# Mutations at the interface between an antibody Fv and ribosomal protein L17

A lysine with a phenylalanine on one side and an isoleucine on the other marks a largely helical patch of 50S ribosomal protein L17 from Candidatus Nasuia deltocephalinicola. This protein was the target of an antibody Fv, mutated in successive rounds that each began from the best design so far, the parent. All complexes were modeled, and their binding outcomes were predicted rather than measured.

Target sequence: MRHYFKFRSFGSSNSYRKSLFINLCNCLIKYEFLNIGLLKAKELKIFLEPIITISKNYSNFNFKFLYKKIKNIDTIFKLFKIIGPRYVFKNGGYLKIYKNGFRKGDNSSTCIISFV

Starting Fv: VH: QVQLPESGPRLVKPSETLSLTCSVSGESITNTELYWTWIRQHPGKGLEWIGNIYYSGRTYYSPSLKTRLTISIDTSKNQFYLRLNSATAADTAVYYCARGSARYQGGSKFQLAMDVWGQGTTVTVSS VL: DIVMTQSPLSLPVTPGEPASISCRSSQSLVILGGYQLIDWYLQKPGQSPQLLIYLASNRASGVPDRFSGSGSGTYFTLKISRVEAEDVGVYYCMQEDFFIYTFGQGTKVEIK

The two are predicted to dock like this:
Amino acid sequence: MRHYFKFRSFGSSNSYRKSLFINLCNCLIKYEFLNIGLLKAKELKIFLEPIITISKNYSNFNFKFLYKKIKNIDTIFKLFKIIGPRYVFKNGGYLKIYKNGFRKGDNSSTCIISFV
Amino acid sequence: QVQLPESGPRLVKPSETLSLTCSVSGESITNTELYWTWIRQHPGKGLEWIGNIYYSGRTYYSPSLKTRLTISIDTSKNQFYLRLNSATAADTAVYYCARGSARYQGGSKFQLAMDVWGQGTTVTVSS
Amino acid sequence: DIVMTQSPLSLPVTPGEPASISCRSSQSLVILGGYQLIDWYLQKPGQSPQLLIYLASNRASGVPDRFSGSGSGTYFTLKISRVEAEDVGVYYCMQEDFFIYTFGQGTKVEIK
């Protein structure tokens, strides 16, 4: 479908995957927790930690920078108005991953990622 | 019900520090979707924003007052405070504390507003 | 600093009449994505201020539908479709530049 030639014509799988990832970022900022796969949670944490650091200080430059990354104005509002000020005295570590540690042989790795 | 009574001396001498307390009742001052605000109103005049504080201790001050102003928070007492150094007669006003709300309302629209206000306390700066 | 200028400063009304208050900002209050960073407050006689309208056009909880806000850019309007006696007081617009706030001078609405 999207792997080599025909499916790149419909919108690349990279473009679709990036759009879904940004939607997860917006949901995490809005709800402040998500129950998702462990790999995706790690990717969200790596992506969002620098963004939260930037959100500690409002400027027109930082607003435009976050807009390029996030695209959702409500999310950027919350980042600057709430999330940034909340963590102003903390340097990194704004998000934590809590693993659901069941091993039943058929269990997949899932976790909760949330704000500290 | 959320209430924000202001308290402190009603008379302050010139050059002294104006100090006020806002006691928050009916909710926690550490609510992560809220911020805490001081506003004043001079006799016969309009409203003037003084500053905001977050439970983390982060503050934002009016540029006109910034050099004399300290806003602080004590989460264990559920209170936040106003200190304005070197008071003058121009600081005579009714002082309000208010709750700022920054949360999703009515679906997905993000609300930013001061939605709960104290009753106000009059402070006179006079010899 | 952003300066907020209200007009008129005094507005005598007769109950049942419409009323309109304007507020002009010294710079645009529209940010990326179309949000307009302006709120409206009412201070009734002897009372603390109360929120009426947030983000230009959204009524706060419990605010009657006779109140509406509109405008764009640097010019904003609060309208009361039919003034009631309980609507007297001083109306303030306020800009919220995320962390720095500025009030207009106020518009005193009073019965003729």

Numbering is sequential along each chain. Antibody residues are labeled heavy or light, and unlabeled residues belong to the target. Initially the lysine, K81, formed hydrogen bonds with both chains. The light chain lay mainly against Y58, F63, F77 and F80, while the first two heavy-chain CDR loops covered P85 and R86.

## Round 1. Heavy Y55F

Heavy Y55F left predicted affinity about the same, and the parent was kept. This CDR-H2 ring lay against R86 with or without its hydroxyl, suggesting that the hydroxyl contributed little.

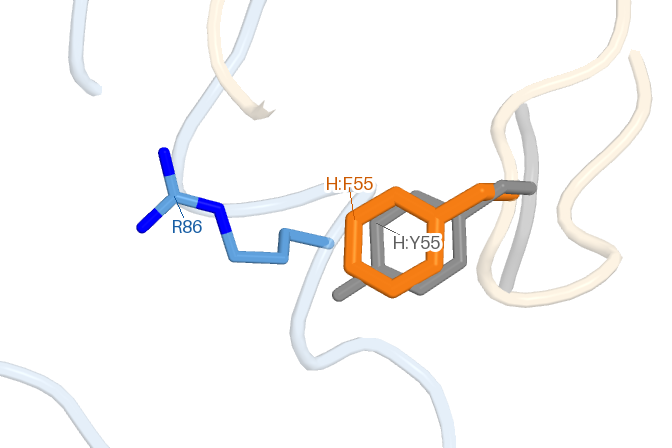
Heavy Y55F beside R86, with the old side chain in gray, the new one in orange and the target in blue. Dashes in these pictures mark polar contacts in a single prediction; the description keeps to bonds found in a majority of the models.

## Round 2. Heavy Y104Q

Heavy Y104Q was predicted to be harmless but offered no advantage, and was not retained. Glutamine preserved this CDR-H3 position's contact with K30, which apparently did not require an aromatic ring.

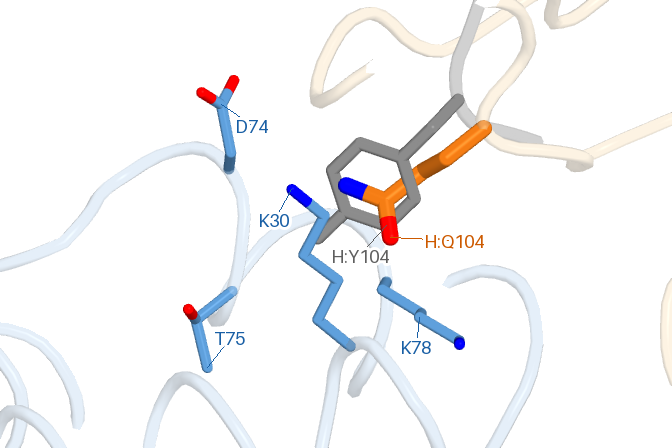
Heavy Y104Q with K30, D74, T75 and K78 of the target.

## Round 3. Heavy S56Y + heavy S108L + light I31W

Heavy S56Y + heavy S108L + light I31W made no appreciable difference to predicted binding, so the parent stood. In CDR-H2, heavy Y56 hydrogen-bonded to the backbone of R86, whereas serine had bonded to that of P85. Light W31 in CDR-L1 reached Y58 as well as F77, and heavy L108 in CDR-H3 found no lasting partner. Heavy Y55 and heavy Y60 lost their packing, which may have offset the additions.

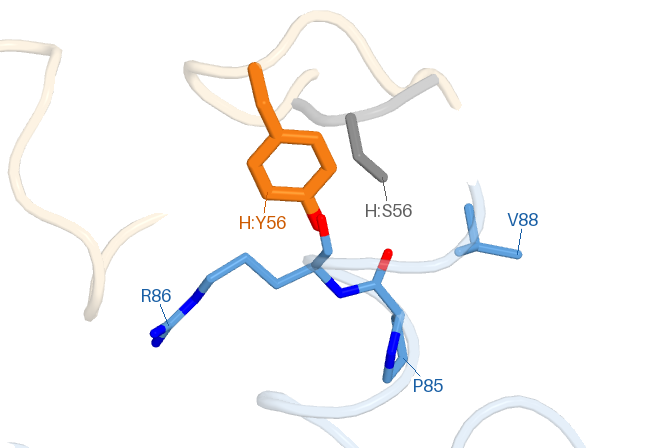
Heavy S56Y near target residues P85, R86 and V88.

## Round 4. Heavy R58V + heavy A102Y + light L32M

Heavy R58V + heavy A102Y + light L32M was computed to be neutral and was set aside. Heavy V58 in CDR-H2 kept V88 but exchanged P85 for F89. Heavy Y102 in CDR-H3 added K78 to its contact with I82, and light M32 in CDR-L1 extended beyond F63 to N60 and K64. Touching more residues did not in itself improve the prediction.

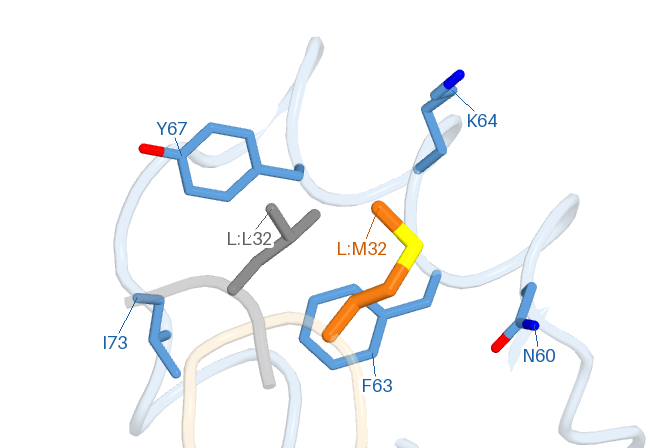
Light L32M among target residues N60, F63, K64, Y67 and I73.

## Round 5. Light I31L + light F99E

Light I31L + light F99E was predicted to boost binding and became the parent. Light L31 held on to F77 and also reached F63. In CDR-L3, light E99 gave up the former ring's packing against F80 and P85, but stayed against Y58 and hydrogen-bonded to its backbone. Either a better-fitting aliphatic side chain or the new polar anchor could explain the result, as neither was tested alone.

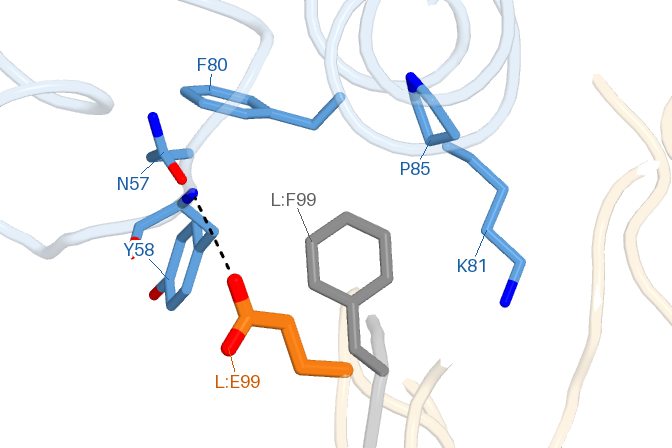
Light F99E with target residues N57, Y58, F80, K81 and P85.

## Round 6. Heavy Y55L

Predicted affinity hardly moved with heavy Y55L, and the parent remained. Leucine lost the ring's contact with R86, while heavy T32 gained a hydrogen bond to R86 and heavy E33 a salt bridge to K78. The ring seemed dispensable, perhaps because its neighbors could compensate.

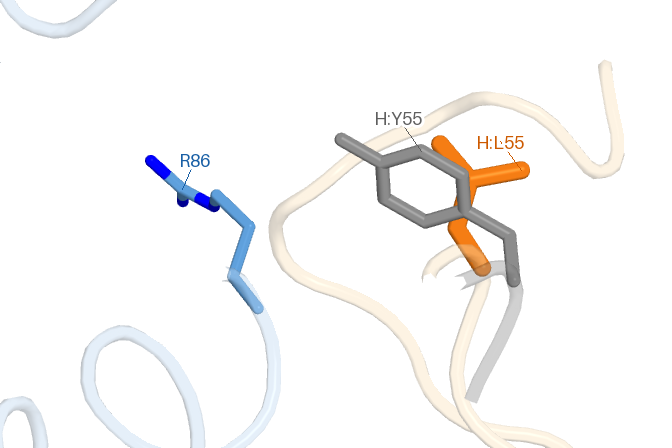
Heavy Y55L and the target's R86.

## Round 7. Heavy Y54F + heavy G107E + heavy L112I

Heavy Y54F + heavy G107E + heavy L112I produced a predicted loss and was discarded. Without a hydroxyl, heavy F54 in CDR-H2 could not hydrogen-bond to the K81 backbone. In CDR-H3, heavy E107 lost the backbone hydrogen bond that glycine had made to K30, while heavy I112 still met F77 and K81. Either missing bond might have been responsible.

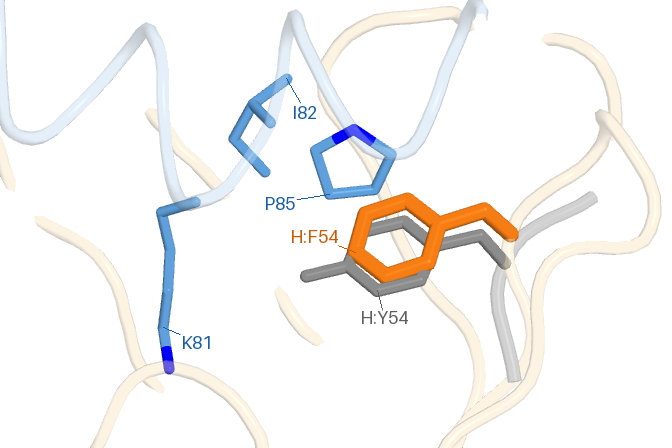
Heavy Y54F alongside target residues K81, I82 and P85.

## Round 8. Heavy Y54W + light F98A

Predicted affinity decreased sharply with heavy Y54W + light F98A, leaving the parent in place. Tryptophan covered K81, I82 and P85 but lacked the backbone hydrogen bond. In CDR-L3, light F98 had nestled among Y58, F63, F77, F80 and K81, whereas alanine only grazed K81. Light Y101 also lost its bond to that lysine. Emptying an aromatic cluster was plausibly costly, though the two mutations' shares could not be separated.

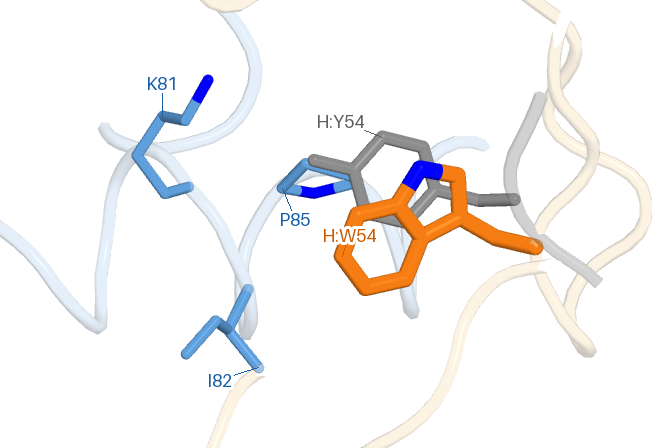
Heavy Y54W with K81, I82 and P85 of the target.

## Round 9. Heavy Y60L

Heavy Y60L was computed to be strongly unfavorable and was dropped. This CDR-H2 tyrosine had only brushed P85, and leucine made no stable contact, so direct interactions did not explain the size of the effect. Packing also disappeared between heavy Y35 and K81, heavy Y55 and R86, and light L32 and Y67, hinting that the tyrosine helped shape the wider binding surface.

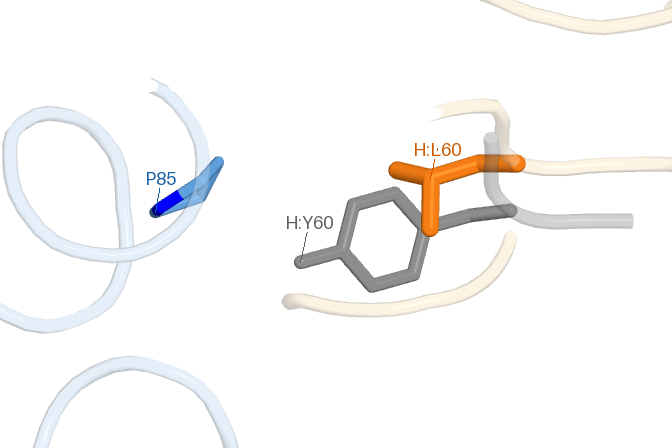
Heavy Y60L near the target's P85.

## Round 10. Heavy T32R

Heavy T32R brought a predicted gain and was carried forward. Threonine in CDR-H1 had engaged only R86, through packing and a backbone hydrogen bond. Arginine kept both and added a salt bridge to target E32, packing against F115, and hydrogen bonds to Y87 and the backbones of F115 and V116. Its reach and multiple hydrogen-bond donors apparently outweighed the nearby positive charge of R86.

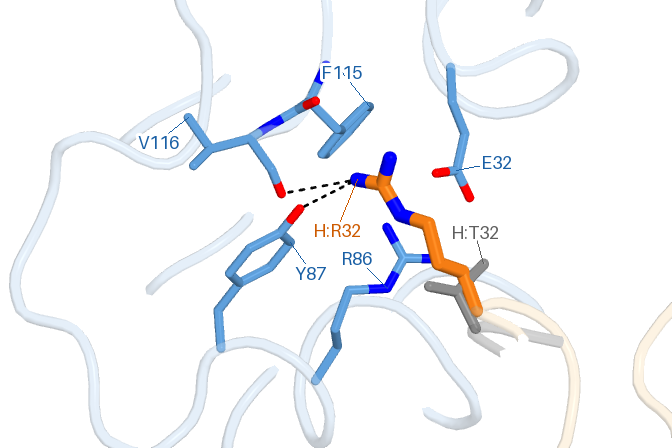
Heavy T32R among target residues E32, R86, Y87, F115 and V116.

## Round 11. Heavy G57N + heavy Y104I + heavy S108I

Heavy G57N + heavy Y104I + heavy S108I was predicted to diminish binding and was not adopted. Heavy N57 in CDR-H2 remained at the fringe of F89, heavy I104 kept K30 but lost K78, and heavy I108 had no persistent contact. The backbone hydrogen bond between heavy F110 and D74 also vanished, so a disturbed CDR-H3 was one possible cause.

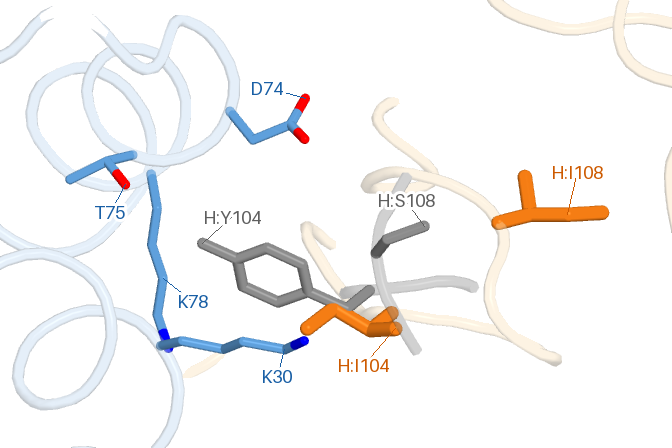
Heavy Y104I + heavy S108I with target residues K30, D74, T75 and K78.

## Round 12. Light L32W

Light L32W was predicted to be neither helpful nor harmful, and the parent was unchanged. Tryptophan met F63, K64 and Y67 just as leucine had, so its extra bulk found no new partner.

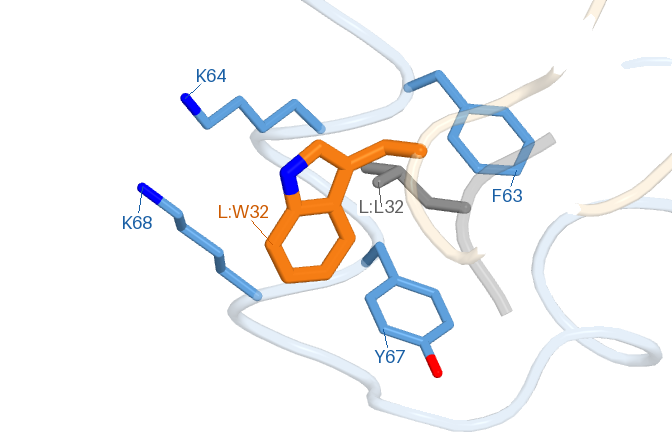
Light L32W beside target residues F63, K64, Y67 and K68.

## Round 13. Heavy S101A + heavy L112F + light L32H

Predicted affinity increased with heavy S101A + heavy L112F + light L32H, which became the parent. Heavy position 101 in CDR-H3 had no regular target contact before or after. Heavy F112 retained F77 and K81, while light H32 left Y67 and only skimmed F63 and K64. Phenylalanine may have fitted F77 better, but the contacts gave no clear explanation and no mutation was isolated.

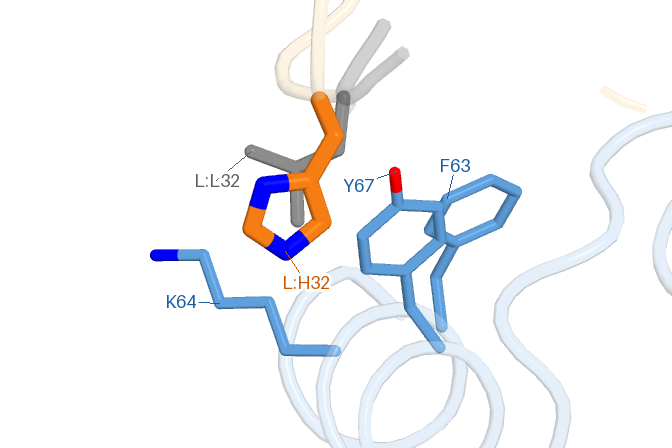
Light L32H with F63, K64 and Y67 of the target.

## Round 14. Heavy Y54L

Heavy Y54L was predicted to be harmful and was rejected. Leucine lay against I82, P85 and R86 but lost both the packing against K81 and the bond to its backbone. Phenylalanine and tryptophan had also lacked that bond, so this single mutation supported the inference that tyrosine's ring and hydroxyl together suited the site.

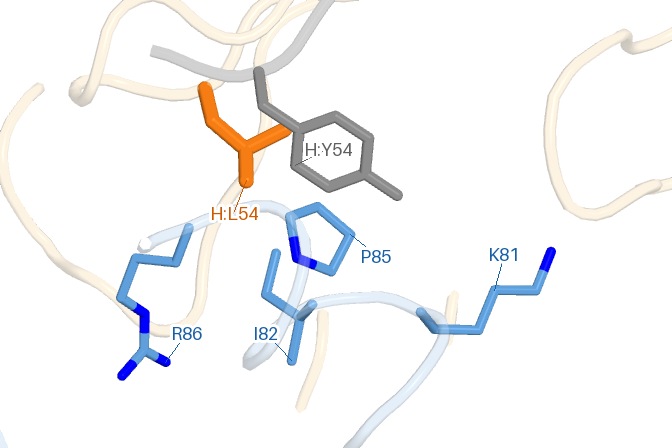
Heavy Y54L near target residues K81, I82, P85 and R86.

## Round 15. Heavy Y104F + heavy F110H

Heavy Y104F + heavy F110H caused a large predicted loss, and the parent was retained. Heavy F104 kept K30 but lost K78. Heavy H110 touched only K78, giving up packing against D74 and F77 and the backbone hydrogen bond with D74. Heavy G107 also lost its bond to K30. Since glutamine had been tolerated at heavy position 104 in an earlier parent, the smaller, more polar histidine was the likelier cause, though it was not tested alone.

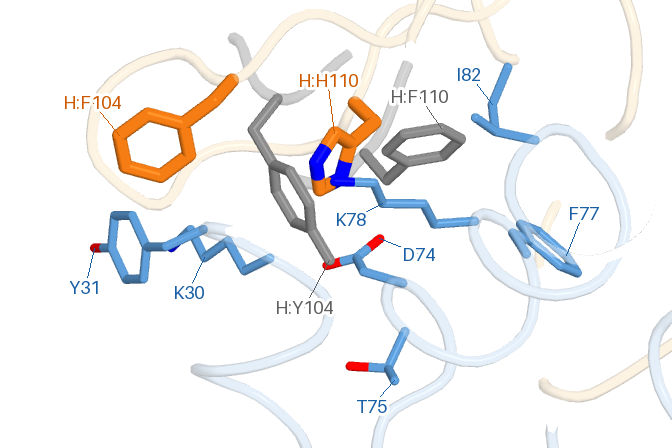
Heavy Y104F + heavy F110H with target residues including K30, D74, F77 and K78.

## The final design and the target's preferences

The best design came from round 13, with predicted binding far better than that of the starting Fv. It carried heavy T32R + heavy S101A + heavy L112F + light I31L + light L32H + light F99E.

Final Fv: VH: QVQLPESGPRLVKPSETLSLTCSVSGESITNRELYWTWIRQHPGKGLEWIGNIYYSGRTYYSPSLKTRLTISIDTSKNQFYLRLNSATAADTAVYYCARGAARYQGGSKFQFAMDVWGQGTTVTVSS VL: DIVMTQSPLSLPVTPGEPASISCRSSQSLVLHGGYQLIDWYLQKPGQSPQLLIYLASNRASGVPDRFSGSGSGTYFTLKISRVEAEDVGVYYCMQEDFEIYTFGQGTKVEIK

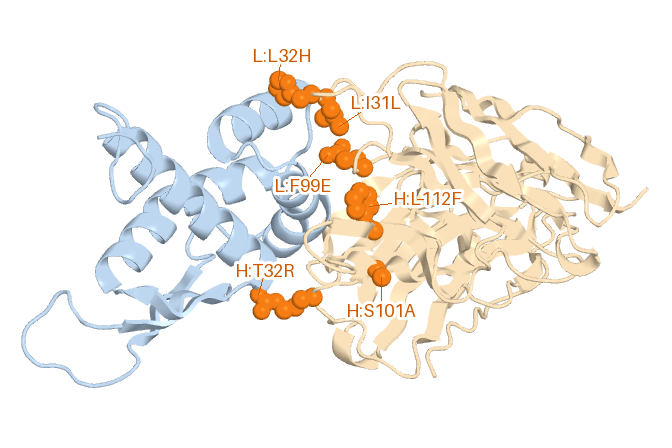
The final complex, with the target in pale blue, the Fv in pale orange and the side chains that differ from the start as orange spheres.

The predictions favored a binder that enclosed K81 and covered the aromatic surface beside it. In the final model, heavy Y54 bonded to the lysine's backbone, light E96 supplied a salt bridge and light Y101 added a hydrogen bond. Phenylalanines at light 98, heavy 110 and heavy 112 gathered around F77. The clearest single predicted gain came from a long, positive side chain at heavy 32, reaching target E32 and the target's C-terminal backbone. Leucine at light 31 and glutamate at light 99 were favored as a pair.

Heavy 55 and light 32 tolerated varied side chains, and extra bulk at the latter offered no predicted benefit. The predictions argued against replacing the tyrosines at heavy 54 and heavy 60, even though the latter made little direct contact. On the less certain evidence of combined mutations, they also disfavored shrinking light F98, making heavy F110 more polar, or disturbing the backbone hydrogen bonds linking CDR-H3 to K30 and D74.